# Nanobody design against an Erysipelotrichaceae transcriptional repressor

Target sequence: MTYKHSKQRDMIMEFMQSMPGHASAEQIYEGMNQAGLKISLATIYRNLGILSDIQQVRKIPIDGDRFVYDKTSEPHYHFFCEKCHNLYDLEAPFDPEYQNQFTHDQVVGNIHSHEVVVKGVCKDCLDK

Starting nanobody, numbered sequentially along its chain: EVQLVESGGGLVQAGGSLRLSCVASGIIIVLYSLAWYRQPPGNERDWVATINFDITSYADSVKGRFTVSRDNAKNTLYLQMNSLEPEDTATYYCWDNHNKIWGQGTLVTVSS

Folding the sequences together gives this model.
């Protein structure tokens, strides 16, 4: 599907380049409004969905039904600390072949992508 | 330049309360993972609480007694400390996990 150009989507993408690597839709909303960019939360959700669909940002599940958006579009791996809820980029190189191990499963037709979020306790929270 | 400035420390009796503040400049705090750490006398810094993605997290030793929060309009992180114990005596630091920046710290002394 081809999306029409949107000034609001451009503003959201430009703002995301100025923030740290990961943020929720609500954080992006609050940050943009504090910067004087008055865009509704509904508009932000819609455009983050579009940006994710066209792979200009990545939508990363963290826990429960919560998602954050990663401004870095290149695939990479994440670590989520279950104690402090920090999300870290892992330095381990992305392996595009990793998903090929699943092609033998009877339910699999075509694999388009994969995500890995490793969950546990970060070093700062260890022994806490 | 990112700067974090803590305040609100002092002497308080056991069972008392204090609210610490951390005023940030150079960042919009709602977009950042921010934390409180504390360094008891003669010991290493220990994690106390984090706020990230509007999720608050606490070390087991402070759960139910401490509350981390933000005032986005004032660009300020808070730590509300209730039911203070002598073991809470420490210098408290604000931490920006993205930029790896510490504040200067504010001393909290809890007397029996």
């Amino acid at each position: 599907m081809t999306y029409k150009h949107s000034k609001q989507r451009d503003m959201i993408m430009e703002f995301m380049q100025s923030m740290p690597g990961h943020a929720s839709a609500e954080q992006i909303y609050e940050g943009m409004n504090q910067a004087g960019l008055k865009i509704s939360l509904a508009t932000i959700y819609r455009n983050l969905g579009i940006l994710s669909d066209i792979q200009q940002v990545r939508k990363i599940p963290i826990d429960g039904d919560r998602f954050v958006y990663d401004k870095t579009s290149e695939p990479h791996y994440h670590f989520f600390c279950e104690k402090c809820h920090n999300l870290y980029d892992l330095e381990a190189p992305f392996d595009p072949e990793y998903q090929n191990q699943f092609t033998h499963d009877q339910v699999v037709g075509n694999i388009h992508s994969h995500e890995v979020v490793v969950k546990g306790v970060c070093k700062d929270c260890l022994d806490k | 330049e990112v700067q974090l400035v803590e305040s609100g420390g002092g002497l308080v009796q056991a069972g008392g309360s204090l609210r610490l503040s951390c005023v940030a400049s150079g960042i919009i705090i709602v977009l950042y993972s921010l934390a409180w750490y504390r360094q008891p006398p003669g010991n290493e810094r220990d994690w106390v609480a984090t706020i990230n993605f509007d999720i608050t997290s606490y070390a087991d030793s402070v759960k139910g007694r401490f509350t981390v929060s933000r005032d986005n309009a004032k660009n300020t992180l808070y730590l509300q400390m209730n039911s203070l114990e002598p073991e809470d005596t420490a210098t408290y630091y604000c931490w920006d996990n993205h930029n790896k920046i510490w504040g200067q710290g504010t001393l909290v002394t809890v007397s029996s």

Every structure and effect reported here comes from computational prediction, with nothing measured.

## CDR1 and CDR2 against the target

Round 1. Is the variant with L31R in CDR1 and N52D in CDR2 expected to bind the target worse?

Prediction: Yes, far worse. No reliable binding arrangement emerges. Binder L31 rests against target F15, M19, P20, Q27 and G31, a largely nonpolar patch that probably suits arginine poorly. Binder N52 hydrogen-bonds to the backbone of target H85, and aspartate lacks its donor group. Either mutation could be responsible.

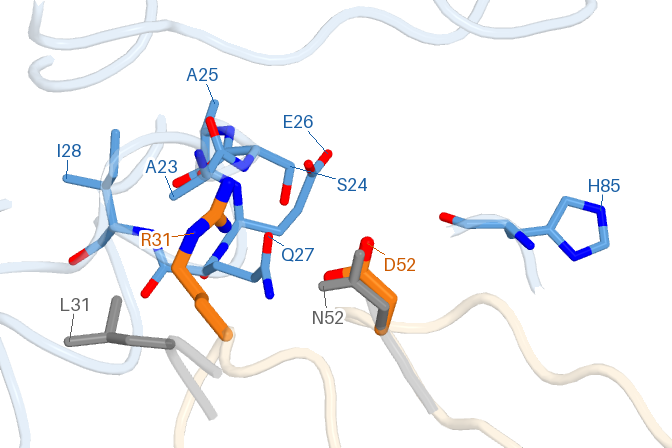
L31R and N52D are overlaid on the earlier pose near target Q27, I28 and H85, with old side chains gray, new ones orange and target residues blue. The close-ups each come from a single predicted structure, whose polar contacts are dashed; the text counts only contacts that most of the models share.

Round 2. Is V30Y, in CDR1, harmful or helpful to the modelled complex?

Prediction: Very harmful. The binder no longer settles into a dependable pose. Its V30 lies against target E30 and makes a backbone hydrogen bond to target Q27. A tyrosine ring may be too bulky where the backbone approaches so closely.

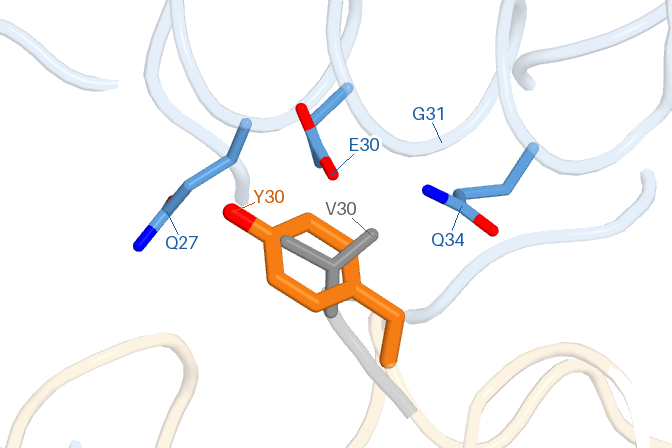
V30Y is shown with target Q27, E30, G31 and Q34.

Round 3. Are Y32K in CDR1 and D54N in CDR2 bad news for predicted binding?

Prediction: Yes, very bad news. The binder's placement becomes uncertain. Its Y32 leans on target P20, and aromatic rings generally pair with proline better than lysine does. Binder D54 has no consistent target partner here, though removing its charge could still matter.

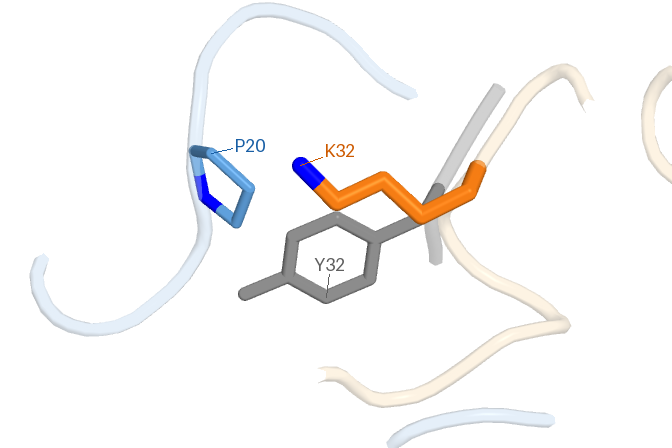
Y32K is shown with target P20.

## CDR2 and the neighbouring loops

Round 4. Could N52W in CDR2 and N97F in CDR3 give the binder a tighter predicted hold?

Prediction: No, a looser hold. Binder W52 gives up the bond to the target H85 backbone, instead hydrogen-bonding to target Q27 and touching I62 and V68. Its neighbour F53 loses those same nonpolar partners, along with target H22. Binder F97 meets target C84 and N86, whereas asparagine only grazes N86 and Y88. The tryptophan may displace useful packing more than it adds any.

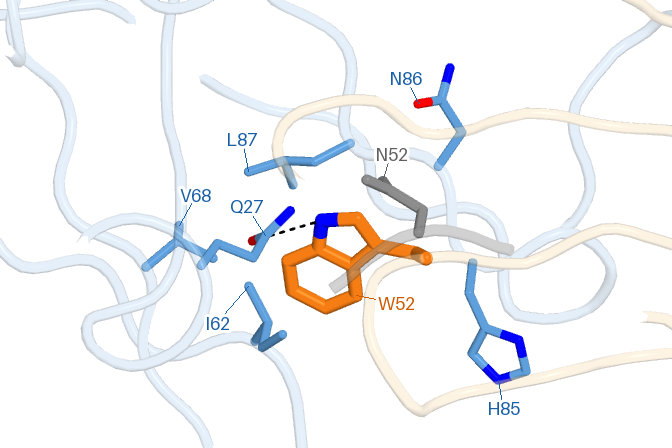
N52W is shown with target Q27, I62, V68 and H85.

Round 5. Is the CDR2 variant N52G with I55N predicted to be a stronger binder than the best design so far?

Prediction: No, weaker. Glycine removes the binder's hydrogen bond from position 52 to target H85. Binder N55 leaves target R66, which isoleucine touches, and hydrogen-bonds to target H85 and the backbone of K83 and C84. These bonds apparently do not offset the losses, which include binder F53's contact with target H22 and L87.

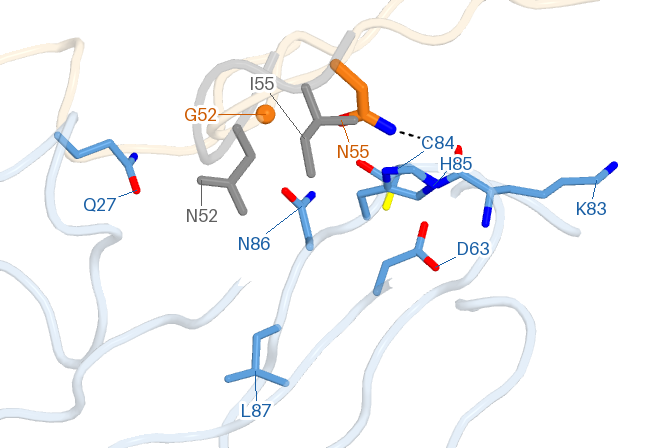
I55N and N52G are shown with target K83, C84, H85 and N86.

Round 6. Is the CDR1 variant I28V with S33G expected to bind worse?

Prediction: Yes, worse. Binder I28 only brushes target G31 and Q34, and the shorter valine brushes Q34 alone. Glycine removes binder S33's hydrogen bond to target N86, and framework W47 loses target K128. The missing bond is a plausible cause, but both side chains shrink together.

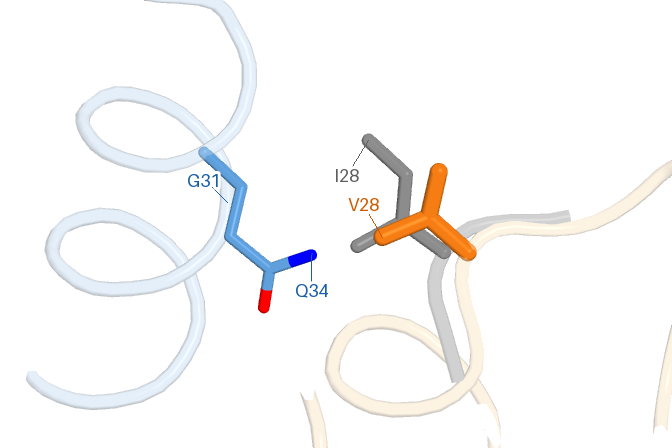
I28V is shown with target G31 and Q34.

Round 7. Are V30A in CDR1 and F53L in CDR2 harmful or helpful to the modelled complex?

Prediction: Very harmful. Binder A30 retains valine's contacts with target Q27 and E30. Position 53 changes more: phenylalanine lies against target H22, A23, I62, V68 and L87, while leucine keeps only V68 and turns toward S24 and Q27. This suggests that the broad ring matters, although V30A may contribute.

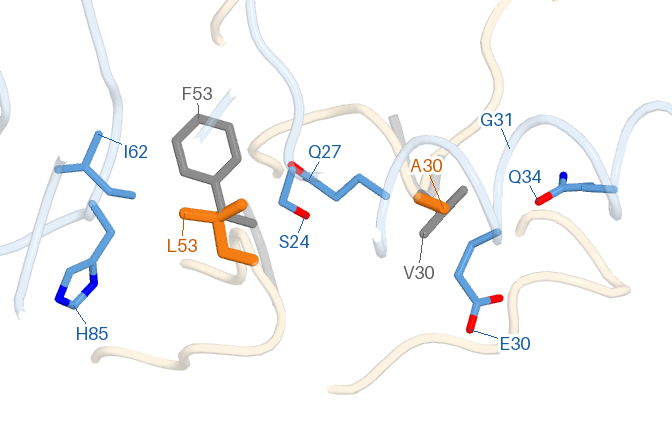
F53L and V30A are shown with target S24, Q27, E30 and I62.

Round 8. Is pairing Y32K in CDR1 with F53Y in CDR2 bad news for predicted binding?

Prediction: Yes, very bad news. No trustworthy pose is found. The binder again loses the ring against target P20, and its position 53 gains a hydroxyl among mostly nonpolar neighbours. Sharing Y32K with round 3 makes lysine a suspect, but neither round tests it alone.

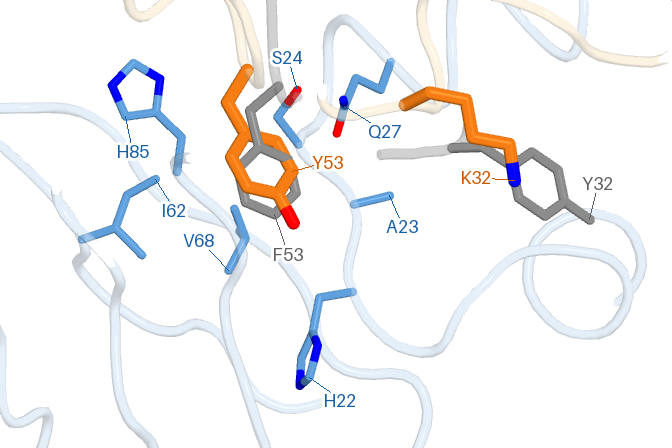
F53Y and Y32K are shown in a close-up with target H22, A23, I62 and V68.

Round 9. Could V30I in CDR1 and N52V in CDR2 tighten the predicted hold?

Prediction: No, they loosen it. Binder I30 keeps valine's contacts. Binder V52 touches target H85, but its side chain cannot hydrogen-bond, and binder S57 also loses its bond to the target C84 backbone. That edge of the target seems to prefer polar partners. The starting nanobody remains the best design so far.

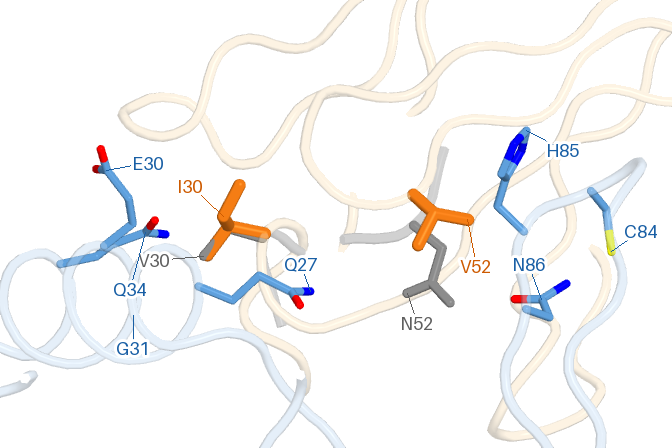
V30I and N52V are shown with target Q27, E30, C84 and H85.

## CDR1 between target F15 and N86

Round 10. Is the CDR1 variant L31F with S33T predicted to be stronger than the best design so far?

Prediction: Yes, stronger. Binder F31 keeps leucine's partners and also reaches target A23 and I28, plausibly filling the nonpolar patch more fully. Binder T33 preserves the hydrogen bond to target N86 and adds close packing against it.

The pose shifts as well. Binder I28 meets target F15, N52 bonds to the target C84 backbone, and T50 bonds to target K128. Meanwhile, framework Y37 loses target D124, and W47 loses target C84 and C125. Credit cannot be divided between the mutations, and both are carried forward.

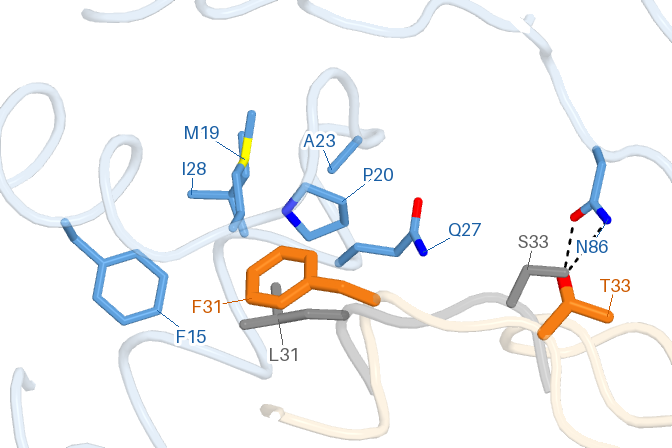
L31F and S33T are shown with target F15, M19, A23, I28 and N86.

Round 11. Is the CDR1 variant V30R with T33Y expected to bind worse?

Prediction: Yes, far worse. The complex has no convincing arrangement. Arginine might seem a natural partner for target E30, but both mutations put large side chains where compact ones sit close to the target, at Q27 and N86. Crowding is a reasonable guess.

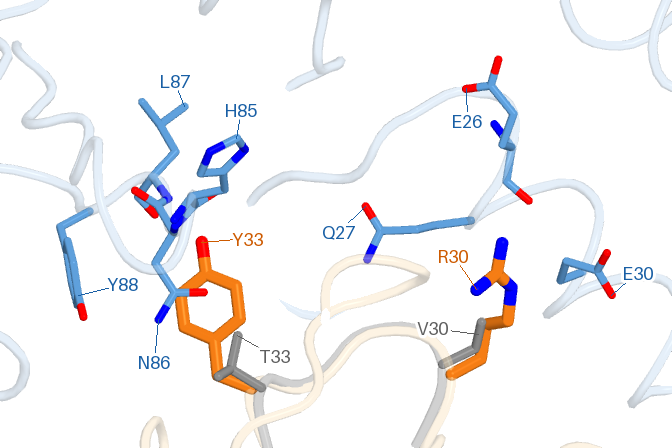
V30R and T33Y are overlaid on the earlier pose near target Q27, E30, N86 and Y88.

Round 12. Are the CDR1 mutations V30T and T33I harmful or helpful to the modelled complex?

Prediction: Very harmful. Binder T30 keeps valine's contacts and adds a hydrogen bond to target E30. Binder I33 still touches target N86 but has no hydroxyl to bond with it, and binder N97 loses a bond to target Y88. As in round 6, the hydroxyl at 33 may be important, though V30T cannot be excluded.

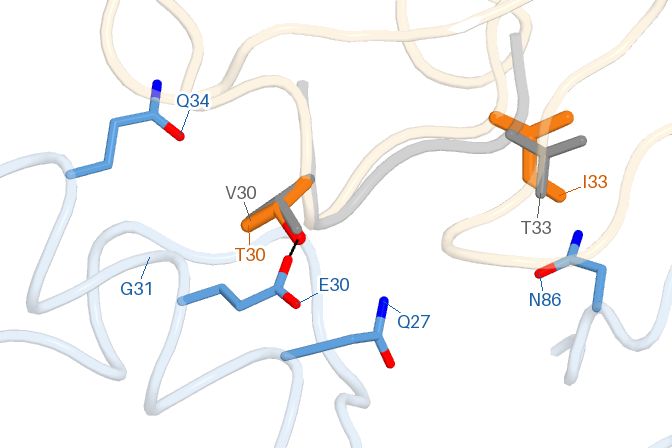
V30T and T33I are shown with target Q27, E30 and N86.

Round 13. Is I28M, in CDR1, bad news for predicted binding?

Prediction: No, it is good news. Binder I28 touches target F15, while methionine keeps that contact and extends to target G31 and Q34. Its long, flexible chain probably follows the helical surface better, even though binder V30 loses contact with target E30. M28 is carried forward.

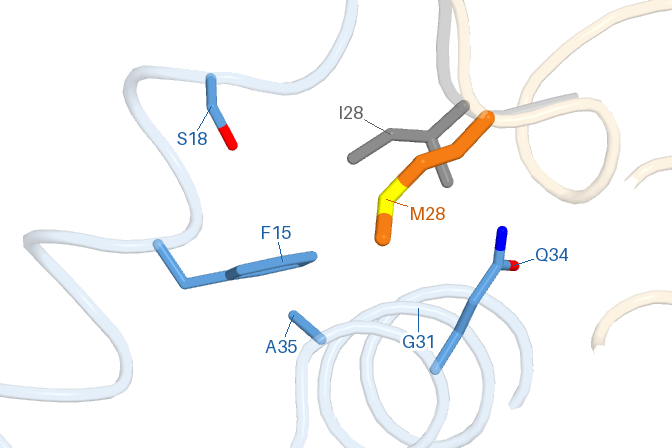
I28M is shown with target F15, G31 and Q34.

## CDR3 and the rest of the binding face

Round 14. Could N97L, in CDR3, give a tighter predicted hold?

Prediction: No, the hold stays similar. Leucine settles against target Y88 and D124, which asparagine only skims. Binder H98 gains a hydrogen bond to target N86 while binder N52 loses one, so the changes may cancel. The best design so far keeps N97.

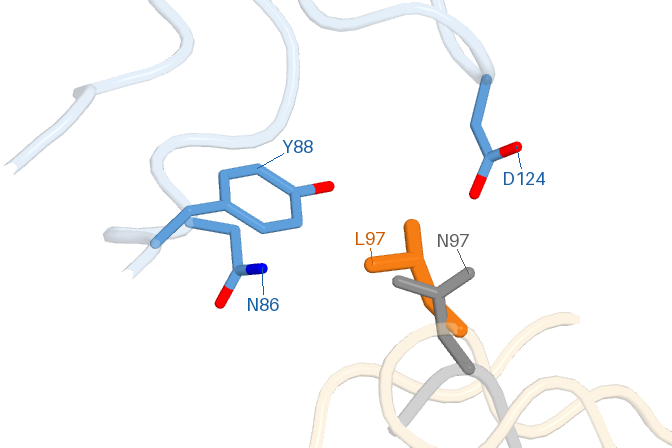
N97L is shown with target N86, Y88 and D124.

Round 15. Is the CDR2 variant N52I with F53N predicted to be stronger than the best design so far?

Prediction: No, much weaker. Binder I52 touches target N86 but forfeits asparagine's hydrogen bonds to it and to the C84 backbone. Binder F53 now lies along target E26, Q27 and E30, whereas N53 reaches only Q27, with a hydrogen bond. Framework R70 and N72 also lose their links to target E30. Swapping the polar and nonpolar roles seems to suit neither site.

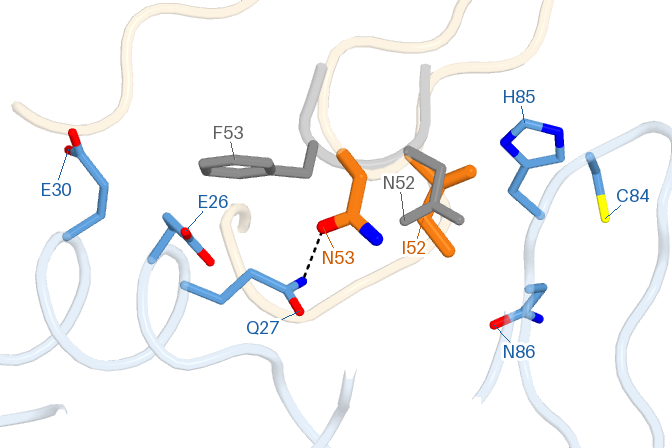
N52I and F53N are shown with target E26, Q27, E30, C84 and N86.

Round 16. Is the variant with F53Y in CDR2 and N97G in CDR3 expected to bind worse?

Prediction: No, about equally. Binder Y53 keeps the ring against target E26, Q27 and E30 and adds a hydrogen bond to E30. Glycine at 97 gives up only faint contacts. Tyrosine appears tolerable here, although the pose and accompanying mutation both differ from round 8. Neither mutation is kept.

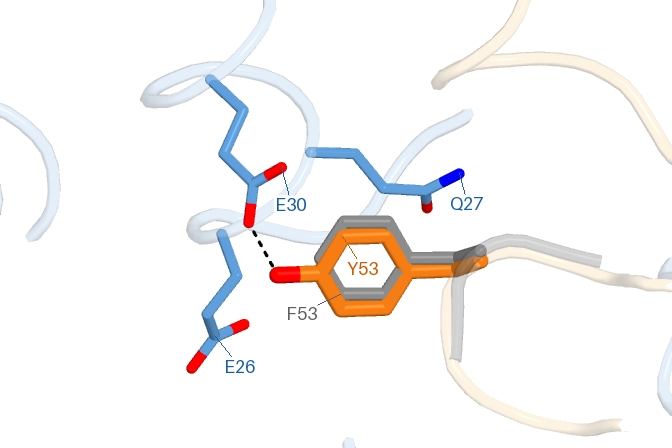
F53Y is shown with target E26, Q27 and E30.

Round 17. Is F31M, in CDR1, harmful or helpful to the modelled complex?

Prediction: Harmful. Methionine retains target F15, M19, P20 and Q27 but misses A23, I28 and G31. Binder T50, N52 and R70 also lose polar links to the target. Nonpolar character alone seems insufficient, and the ring's breadth probably matters.

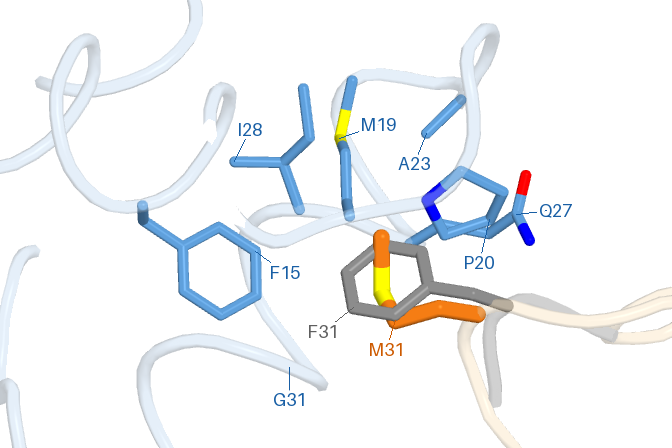
F31M is shown with target F15, M19, A23, I28 and G31.

Round 18. Are I55R in CDR2 and N97L in CDR3 bad news for predicted binding?

Prediction: No, they are good news. Binder I55 touches only target H85. Arginine keeps that contact, hydrogen-bonds to H85 and forms a salt bridge with target D63, apparently outweighing the like charge of target R66 beside it. Binder L97 again meets target Y88 and D124. Since N97L alone is neutral on this same design in round 14, the gain points to I55R, possibly in concert with leucine. Both are kept.

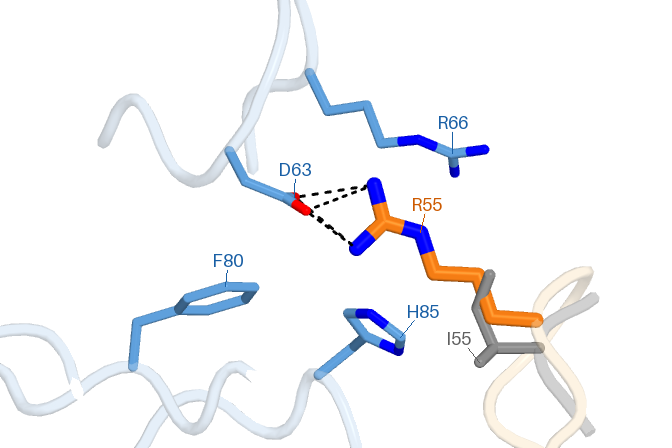
I55R is shown with target D63, R66, F80 and H85.

## What the target wants from a binder

The best design overall carries I28M, L31F, S33T, I55R and N97L. It is predicted to bind far better than the start, with a confidently modelled interface.

Final sequence: EVQLVESGGGLVQAGGSLRLSCVASGIMIVFYTLAWYRQPPGNERDWVATINFDRTSYADSVKGRFTVSRDNAKNTLYLQMNSLEPEDTATYYCWDLHNKIWGQGTLVTVSS

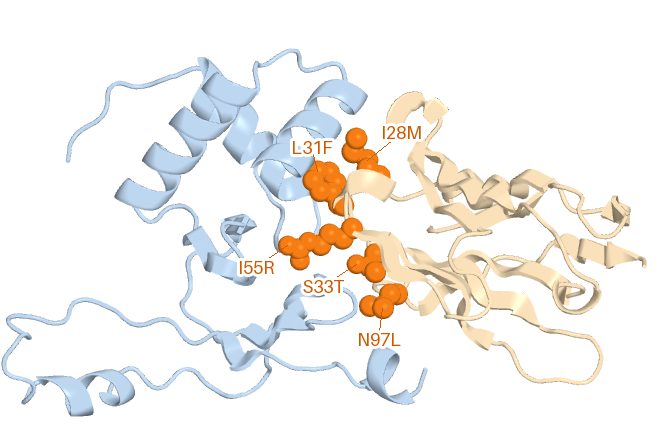
The final complex shows the target in pale blue and the binder in pale orange, with side chains that differ from the start as orange spheres.

In CDR1, the predictions favor broad nonpolar coverage around target F15, M19 and P20: phenylalanine at binder 31, methionine at 28 and the original tyrosine at 32. They favor valine at 30, whose backbone bonds to target Q27, and a small hydroxyl-bearing residue at 33.

In CDR2, they favor asparagine at binder 52 for the backbone of target C84 and H85, an aromatic ring at 53 along target E26, Q27 and E30, and arginine at 55 for target D63. Binder D54, R70 and K100 add modelled salt bridges to target R66, E30 and D124, respectively. Binder position 97 appears permissive.

The predictions argue against bulk at binder 30, charge at 31 or 32, losing the hydroxyl at 33 or the ring at 53, and replacing N52. Most of these warnings come from paired mutations, so they are less certain than the single-mutation results at 28, 30 and 31.